# Side-chain swaps in a nanobody against ribonuclease P protein

The target was the ribonuclease P protein component from Chloroflexota.

Target sequence: MSPIRIKKENRLRKTKEFSLVYSKGDSWVNELLVLKAMPNGIQGVTRFGFSVGKRAGNAVVRNTIKRRTREAVRHIPIVDGWDLVFIAKSRANKAKYNQLLSSVHNLLEKASLLNTGTTSQE

Starting nanobody, numbered sequentially along the chain: QVQLVESGGGLVQAGDSLTLSCAASGRTFSRPVMGWFRQHPGKEREFVASIYIKWDTPYYADSVKGRFTISRDDVKNMVYLQMNSLKPEDTAVYYCAADIKRYDYNDAEAYDYWGQGTQVTVSS

Computed backbone of the complex, before any changes:
């Protein structure tokens, strides 16, 4: 399955949009990441924001973590109509890509935001 | 268990307004999503409107956007569909749906509970 490119309209861009998710969204946490998410009222559109804690490293390290987390999100089908912010914890700076991918998937599963177009076998 | 009962359907003329109601009963305090679907004769159910209860966030099918409004009354445990500027193509059986295991608001198969439906007929 080819990864899905995150387009401009699928990115959270404004400070107000991030602040709304932080204040009104639900949160899920694991060892590497925090997910905050809320519905956005925009049919057919899910938007993504990526943040990295200052303690995760310098600007180069933090940008690398953002890029890798964004890449992981591209491989996972997510429901429409949500604003999601993934916040990388400091441990994420030492995570391998597969660990990040599993962490993203785990949070989306816990949040009931996976778009599995087919019912999973019980 | 949740039971859903729709009311307010009927026969109206094009251009008229109609308000549908959905009464939810049962001992559930967790209704993350409630919605309205409709079924035209011989066709599959199609999405009309939904609302995520916690965030008071509505979604609308393109065909009804600007004409229909979904709302709720938490005290009465009711969800409403205000239908304005009705057209003959709005003729259908309208169903209330509730509680979604996956936040896929426009997928009828994602909803756990359904009402029996109320007929809306819009004549030319």
């Amino acid at each position: 399955m080819s990864p899905i490119r995150i387009k401009k309209e699928n990115r959270l861009r404004k400070t107000k949009e991030f602040s709304l998710v932080y204040s009104k969204g639900d949160s899920w946490v694991n060892e590497l990441l925090v997910l905050k998410a809320m519905p956005n009222g925009i049919q057919g559109v899910t938007r993504f924001g990526f943040s990295v804690g200052k303690r995760a490293g310098n600007a180069v390290v933090r940008n690398t973590i953002k890029r890798r987390t964004r890449e992981a999100v591209r491989h996972i089908p997510i429901v429409d109509g949500w604003d999601l912010v993934f916040i990388a914890k400091s441990r994420a700076n030492k995570a391998k890509y597969n660990q990040l991918l599993s962490s993203v998937h785990n949070l989306l599963e816990k949040a009931s935001l996976l778009n599995t177009g087919t019912t999973s076998q019980e | 268990q949740v039971q859903l009962v729709e009311s307010g359907g009927g026969l109206v003329q094009a251009g008229d307004s109609l308000t549908l109601s959905c009464a939810a009963s049962g001992r559930t305090f967790s209704r993350p999503v409630m919605g309205w679907f409709r079924q035209h004769p011989g066709k599959e159910r199609e999405f009309v409107a939904s609302i995520y209860i916690k965030w008071d966030t509505p979604y609308y099918a393109d065909s009804v956007k600007g004409r229909f409004t979904i709302s709720r009354d938490d005290v009465k445990n009711m969800v409403y569909l205000q239908m304005n500027s009705l057209k003959p193509e709005d003729t259908a059986v309208y169903y209330c749906a509730a509680d979604i295991k996956r936040y896929d608001y426009n997928d009828a198969e994602a909803y756990d509970y359904w009402g029996q439906g109320t007929q809306v007929t819009v004549s030319s």

All structures and binding effects described here came from computation, not experiment.

## CDR3 and the target's loops

The first candidate carried the CDR3 swap Y105M and was predicted to bind more weakly than the starting design. The tyrosine had rested against target Q43 and hydrogen-bonded to the backbone of G44. Methionine, with neither ring nor hydroxyl, found no lasting contact. The starting design remained the template, the best design so far and the basis for the next candidate.

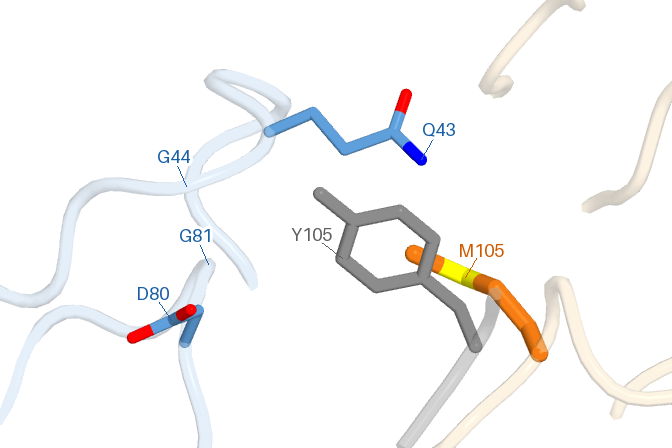
Y105M beside target Q43, G44, D80 and G81, with the old side chain gray, the new one orange and target residues blue. Only one of the repeated predictions is pictured each time, with dashes for its possible hydrogen bonds; some don't hold up in repeat predictions, and the text doesn't count them.

D107R, also in CDR3, was predicted to bind more tightly and became the template. Aspartate had made no steady contact, whereas the longer arginine grazed target N115 and T118 in the C-terminal tail. Reach or the reversed charge may have helped, though such light contacts left the cause uncertain.

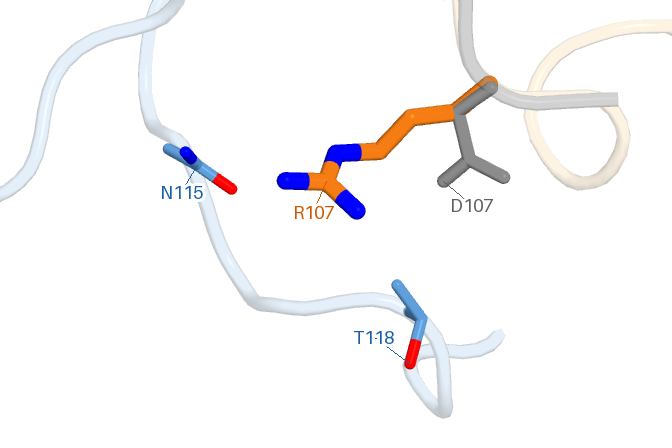
D107R beside target N115 and T118.

## The surface around target P39 and W82

With Y59N in CDR2 and Y103M and D104V in CDR3, the nanobody was predicted to bind far more weakly. Binder Y59 had lain against target P39, G41, I42, Q43 and G81, hydrogen-bonding to the backbones of N40, G41 and G81. The short asparagine only brushed G41. Binder M103 still met target W82, and V104 sat closer against target V79, so the lost tyrosine network was the likeliest cause.

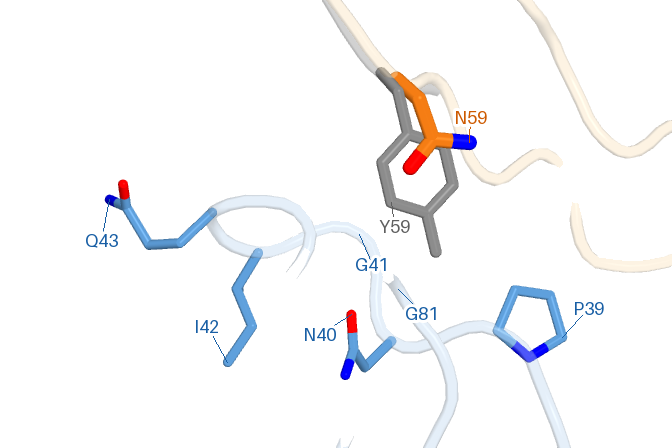
Y59N beside target P39 to Q43 and G81.

Pairing Y52F in CDR2 with Y103P left predicted binding about the same, and the template was kept. Phenylalanine gave up a hydrogen bond to target W82 but still packed against it and P39. Proline preserved the backbone hydrogen bond from binder position 103 to W82, suggesting that neither tyrosine was essential.

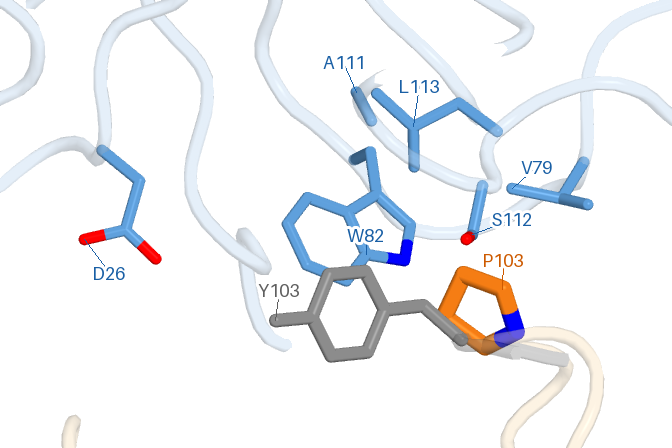
Y103P among target residues including W82, S112 and L113.

Y52F with Y103A was predicted to bind more tightly, and both swaps entered the template. Binder F52 again lay against target P39 and W82, while alanine kept the backbone bond and packing with W82 but lost target L113. Only position 103 differed from the previous candidate, so alanine suited this background better than proline. The contacts did not explain why.

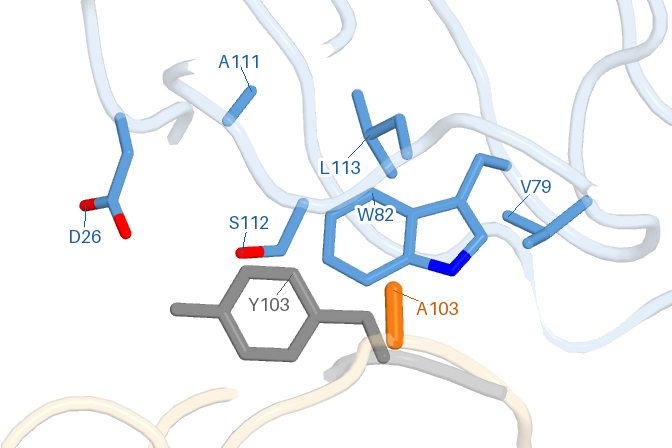
Y103A among target residues including W82, S112 and L113.

## CDR2 and its CDR3 neighbours

A candidate combining K54R and Y59M in CDR2 with A103S and E109I in CDR3 was predicted to bind more weakly. Arginine preserved the salt bridge to target D26, serine added hydrogen bonds to target S112, and binder position 109 stayed out of contact. Methionine touched target G41 and I42 but made none of the tyrosine's hydrogen bonds, a loss that probably outweighed the additions.

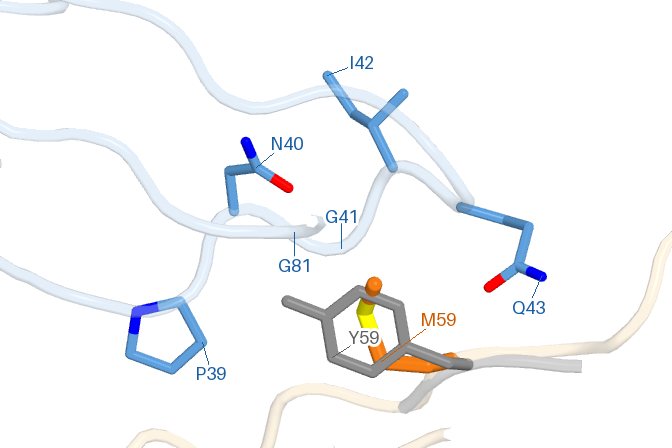
Y59M beside target P39 to Q43 and G81.

K54M, P58V and Y105A together were predicted to bind far more weakly. In the template, K54 had paired with target D26, P58 had skimmed target G41, and Y105 had engaged target Q43, G44 and D80. The candidate could not be placed reliably, so its contacts were unknown. Removing both a charge partner and an aromatic anchor was a plausible cause.

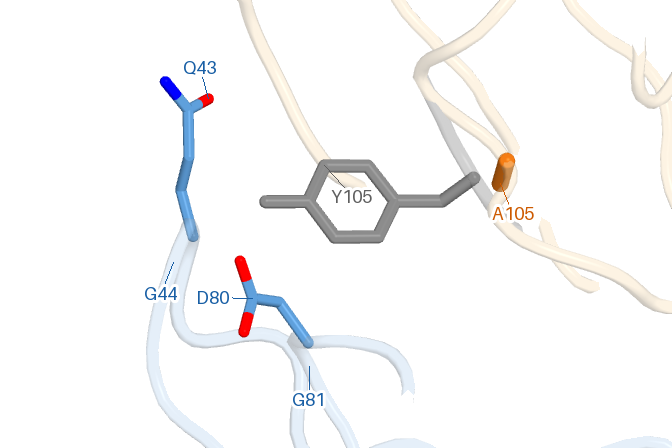
Y105A, laid onto the template's pose, beside target Q43, G44, D80 and G81.

The swaps P58L, Y59I, R102Y and R107A gave a nanobody predicted to bind much more weakly. Binder positions 58 and 102 kept their faint contacts, while A107 lost the arginine's light touch on target G117. Isoleucine retained only target G41 from the tyrosine's network, and the unchanged binder Y105 lost its bond to target G44. The disruption thus seemed to spread beyond the swapped residues.

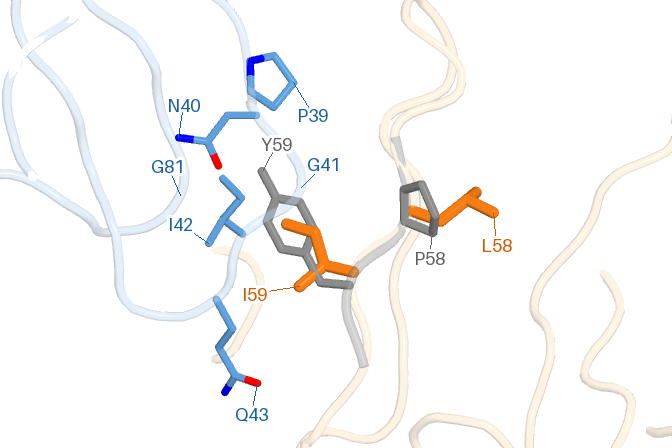
Y59I and P58L beside target P39 to Q43 and G81.

T57V in CDR2 and E109D in CDR3 made no appreciable difference to predicted binding, so the template stood. Valine, close to threonine in shape, rested on target P39 just as threonine had. Neither acidic residue at binder position 109 held a contact, and a backbone bond from binder K101 to target S112 disappeared without evident net cost.

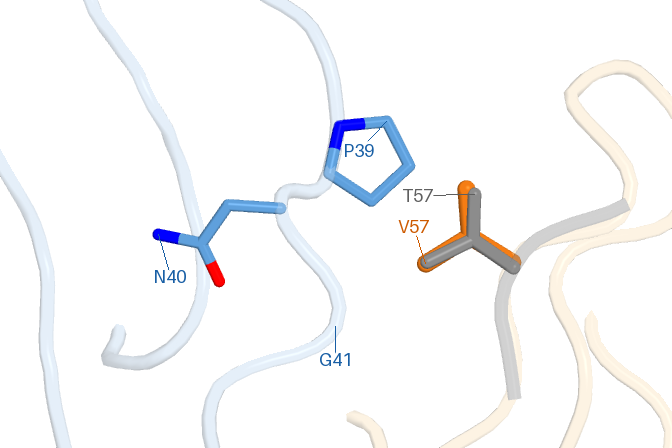
T57V beside target P39, N40 and G41.

When F52L, Y59H, A103G and Y105E were combined, the candidate was predicted to bind far more weakly. No dependable model of the complex emerged. The replaced side chains had covered target P39, W82 and much of the loop from N40 to G44, so several supports were probably weakened at once.

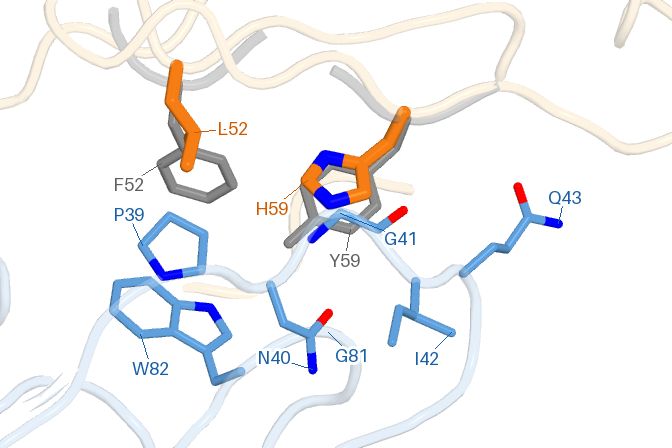
Y59H and F52L, laid onto the template's pose, beside target P39 to Q43, G81 and W82.

## The target's C-terminal tail and the binder's periphery

Carrying P32Y in CDR1 along with T57V, D104Y and E109D, the next candidate was predicted to bind more tightly, and all four swaps were kept. Binder D104 had scarcely reached target V79. The larger tyrosine packed against V79 and N115 and hydrogen-bonded to N115 and the T116 backbone. Binder position 32 made no steady contact either way, and the other two swaps had been neutral as a pair, so D104Y was the probable contributor, though it was never tested alone.

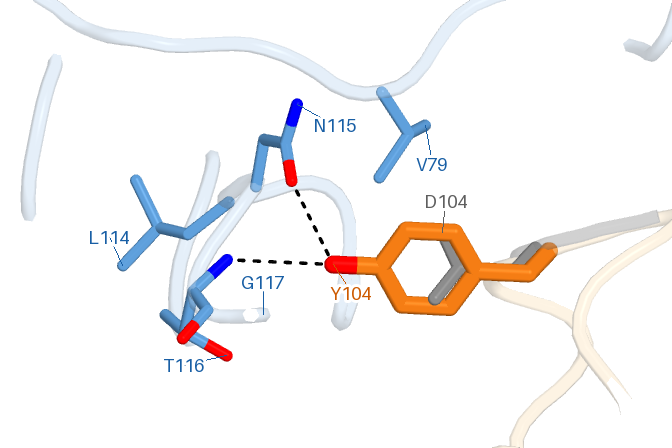
D104Y beside target V79 and L114 to G117.

The double reversion Y104D and R107D was predicted to bind more weakly. Binder D104 lost the hydrogen bonds to the tail and merely grazed target V79, while D107 lost the arginine's light contacts with target N115, G117 and T118. This supported the value of reaching the tail, and the template kept Y104 and R107.

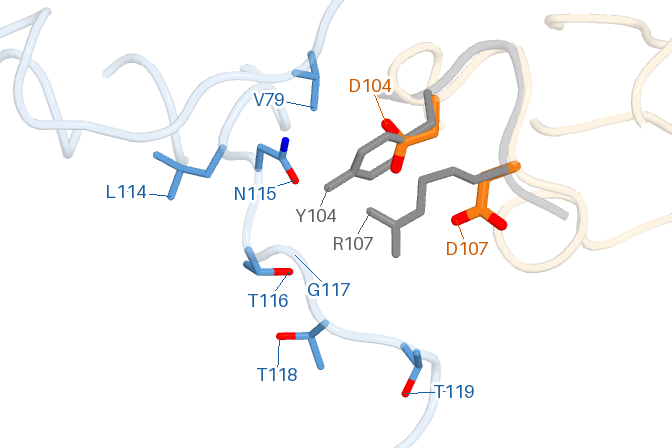
Y104D and R107D beside target V79 and L114 to T119.

With D56G in CDR2 and I100L in CDR3, the nanobody was predicted to bind about as tightly as before, and neither swap was retained. Neither position had a stable target contact before or after, although binder A103 lost its backbone bond to target W82.

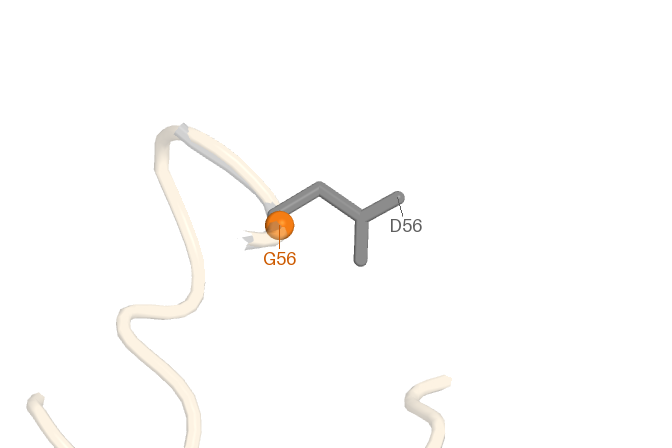
D56G, with no target residue close enough to draw.

F29S and S30D in CDR1, together with D99N in CDR3, were predicted to bind more tightly and formed the new template. None of these positions held a contact with the target, before or after. Elsewhere, binder Y104 gained packing on target T119, R107 hydrogen-bonded to the backbone of target G117, and D109 formed a backbone bond with target T119. The swaps may have acted indirectly, by changing how CDR3 lay against the tail.

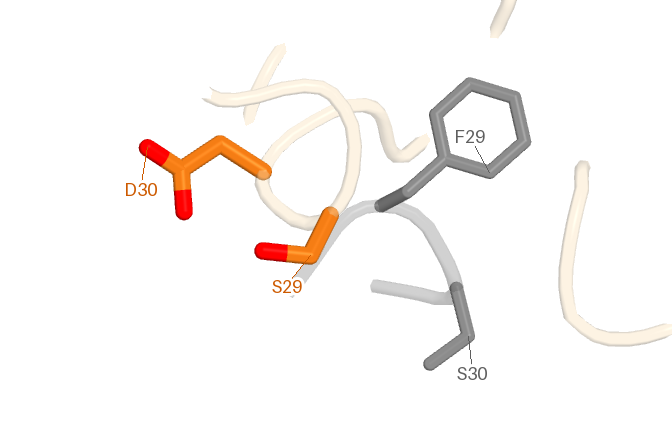
F29S and S30D, with no target residue close enough to draw.

## The target loop around Q43

Y59W, Y105A, R107T and D109R produced a candidate predicted to bind far more weakly. Tryptophan lay against target Q43, D80 and G81 without the tyrosine's hydrogen bonds, suggesting that a larger ring was no substitute. The three swapped CDR3 residues lost their hold on the target, and binder A103 lost its bond to target W82, so no single swap could be blamed.

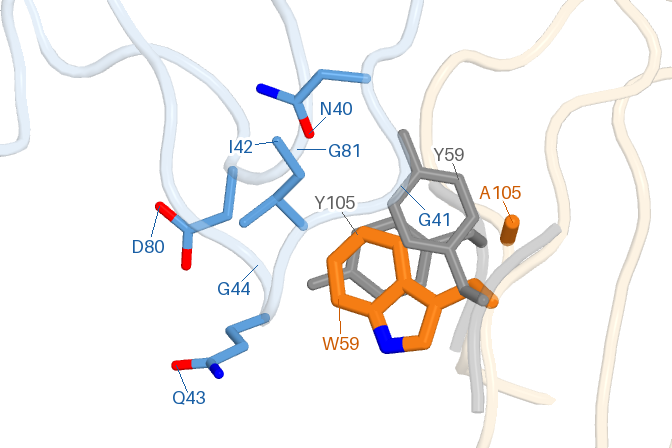
Y59W and Y105A beside target N40 to G44, D80 and G81.

The combination of F52Y, Y59H and R107T was predicted to bind much more weakly. Binder Y52 packed as phenylalanine had. Histidine hydrogen-bonded to the backbones of target G41, I42 and G81, but lost the N40 bond and the packing on P39 and G81, while threonine lost the bond to target G117. A new salt bridge from binder R102 to target D26 apparently could not offset these and other losses.

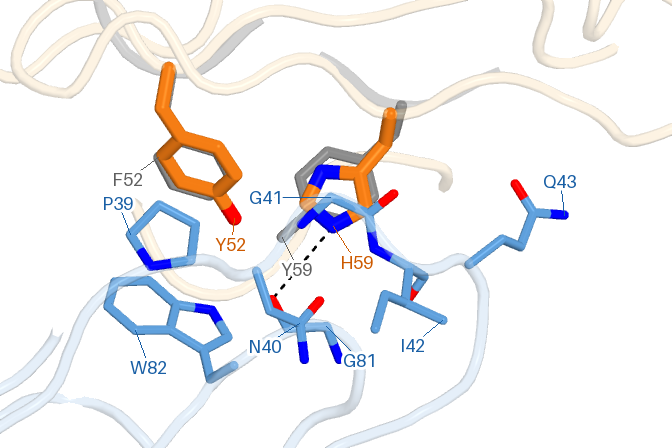
Y59H and F52Y beside target P39 to Q43, G81 and W82.

On its own, N106Y in CDR3 was predicted to bind more weakly. Asparagine had only skimmed target Q43, and tyrosine found no steady partner. Binder Y104 and D109 lost their contacts with target T119, and Y105 lost its bond to target D80, although binder R31 gained a salt bridge to target D26. The bulky ring may have unsettled CDR3.

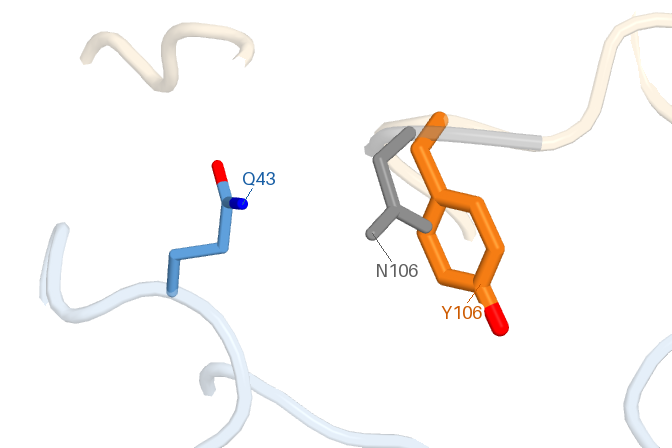
N106Y beside target Q43.

## The interface as a whole

The best design was the last template, which carried F29S, S30D, P32Y, Y52F, T57V, D99N, Y103A, D104Y, D107R and E109D. It was predicted to bind far more tightly than the starting nanobody, with a confidently modelled interface.

Final sequence: QVQLVESGGGLVQAGDSLTLSCAASGRTSDRYVMGWFRQHPGKEREFVASIFIKWDVPYYADSVKGRFTISRDDVKNMVYLQMNSLKPEDTAVYYCAANIKRAYYNRADAYDYWGQGTQVTVSS

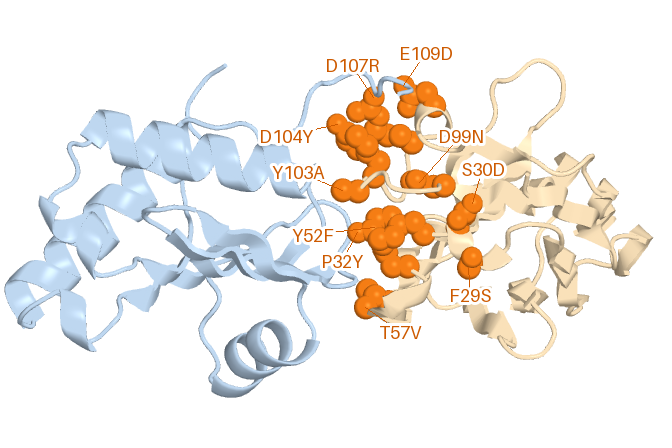
The final complex, with the target pale blue, the binder pale orange and side chains that differ from the start as orange spheres.

The predictions favored a binder that covered target P39 and W82 with nonpolar side chains, here F52, W55, V57 and a small A103, and offered target D26 a positive partner at position 54. They also favored tyrosines at binder positions 59 and 105, where a ring and a hydroxyl could both pack against the target's N40 to G44 loop and hydrogen-bond to its backbone. Toward the target's tail, binder Y104 and R107 were preferred over short aspartates, and D109 added a backbone bond.

The main changes to avoid were replacements of binder Y59 or Y105. Every candidate lacking either was predicted to bind more weakly, although Y59 was only ever changed alongside other residues. The predictions also disfavored a bulky tyrosine at binder position 106, where keeping asparagine seemed to let the neighbouring CDR3 residues hold their contacts.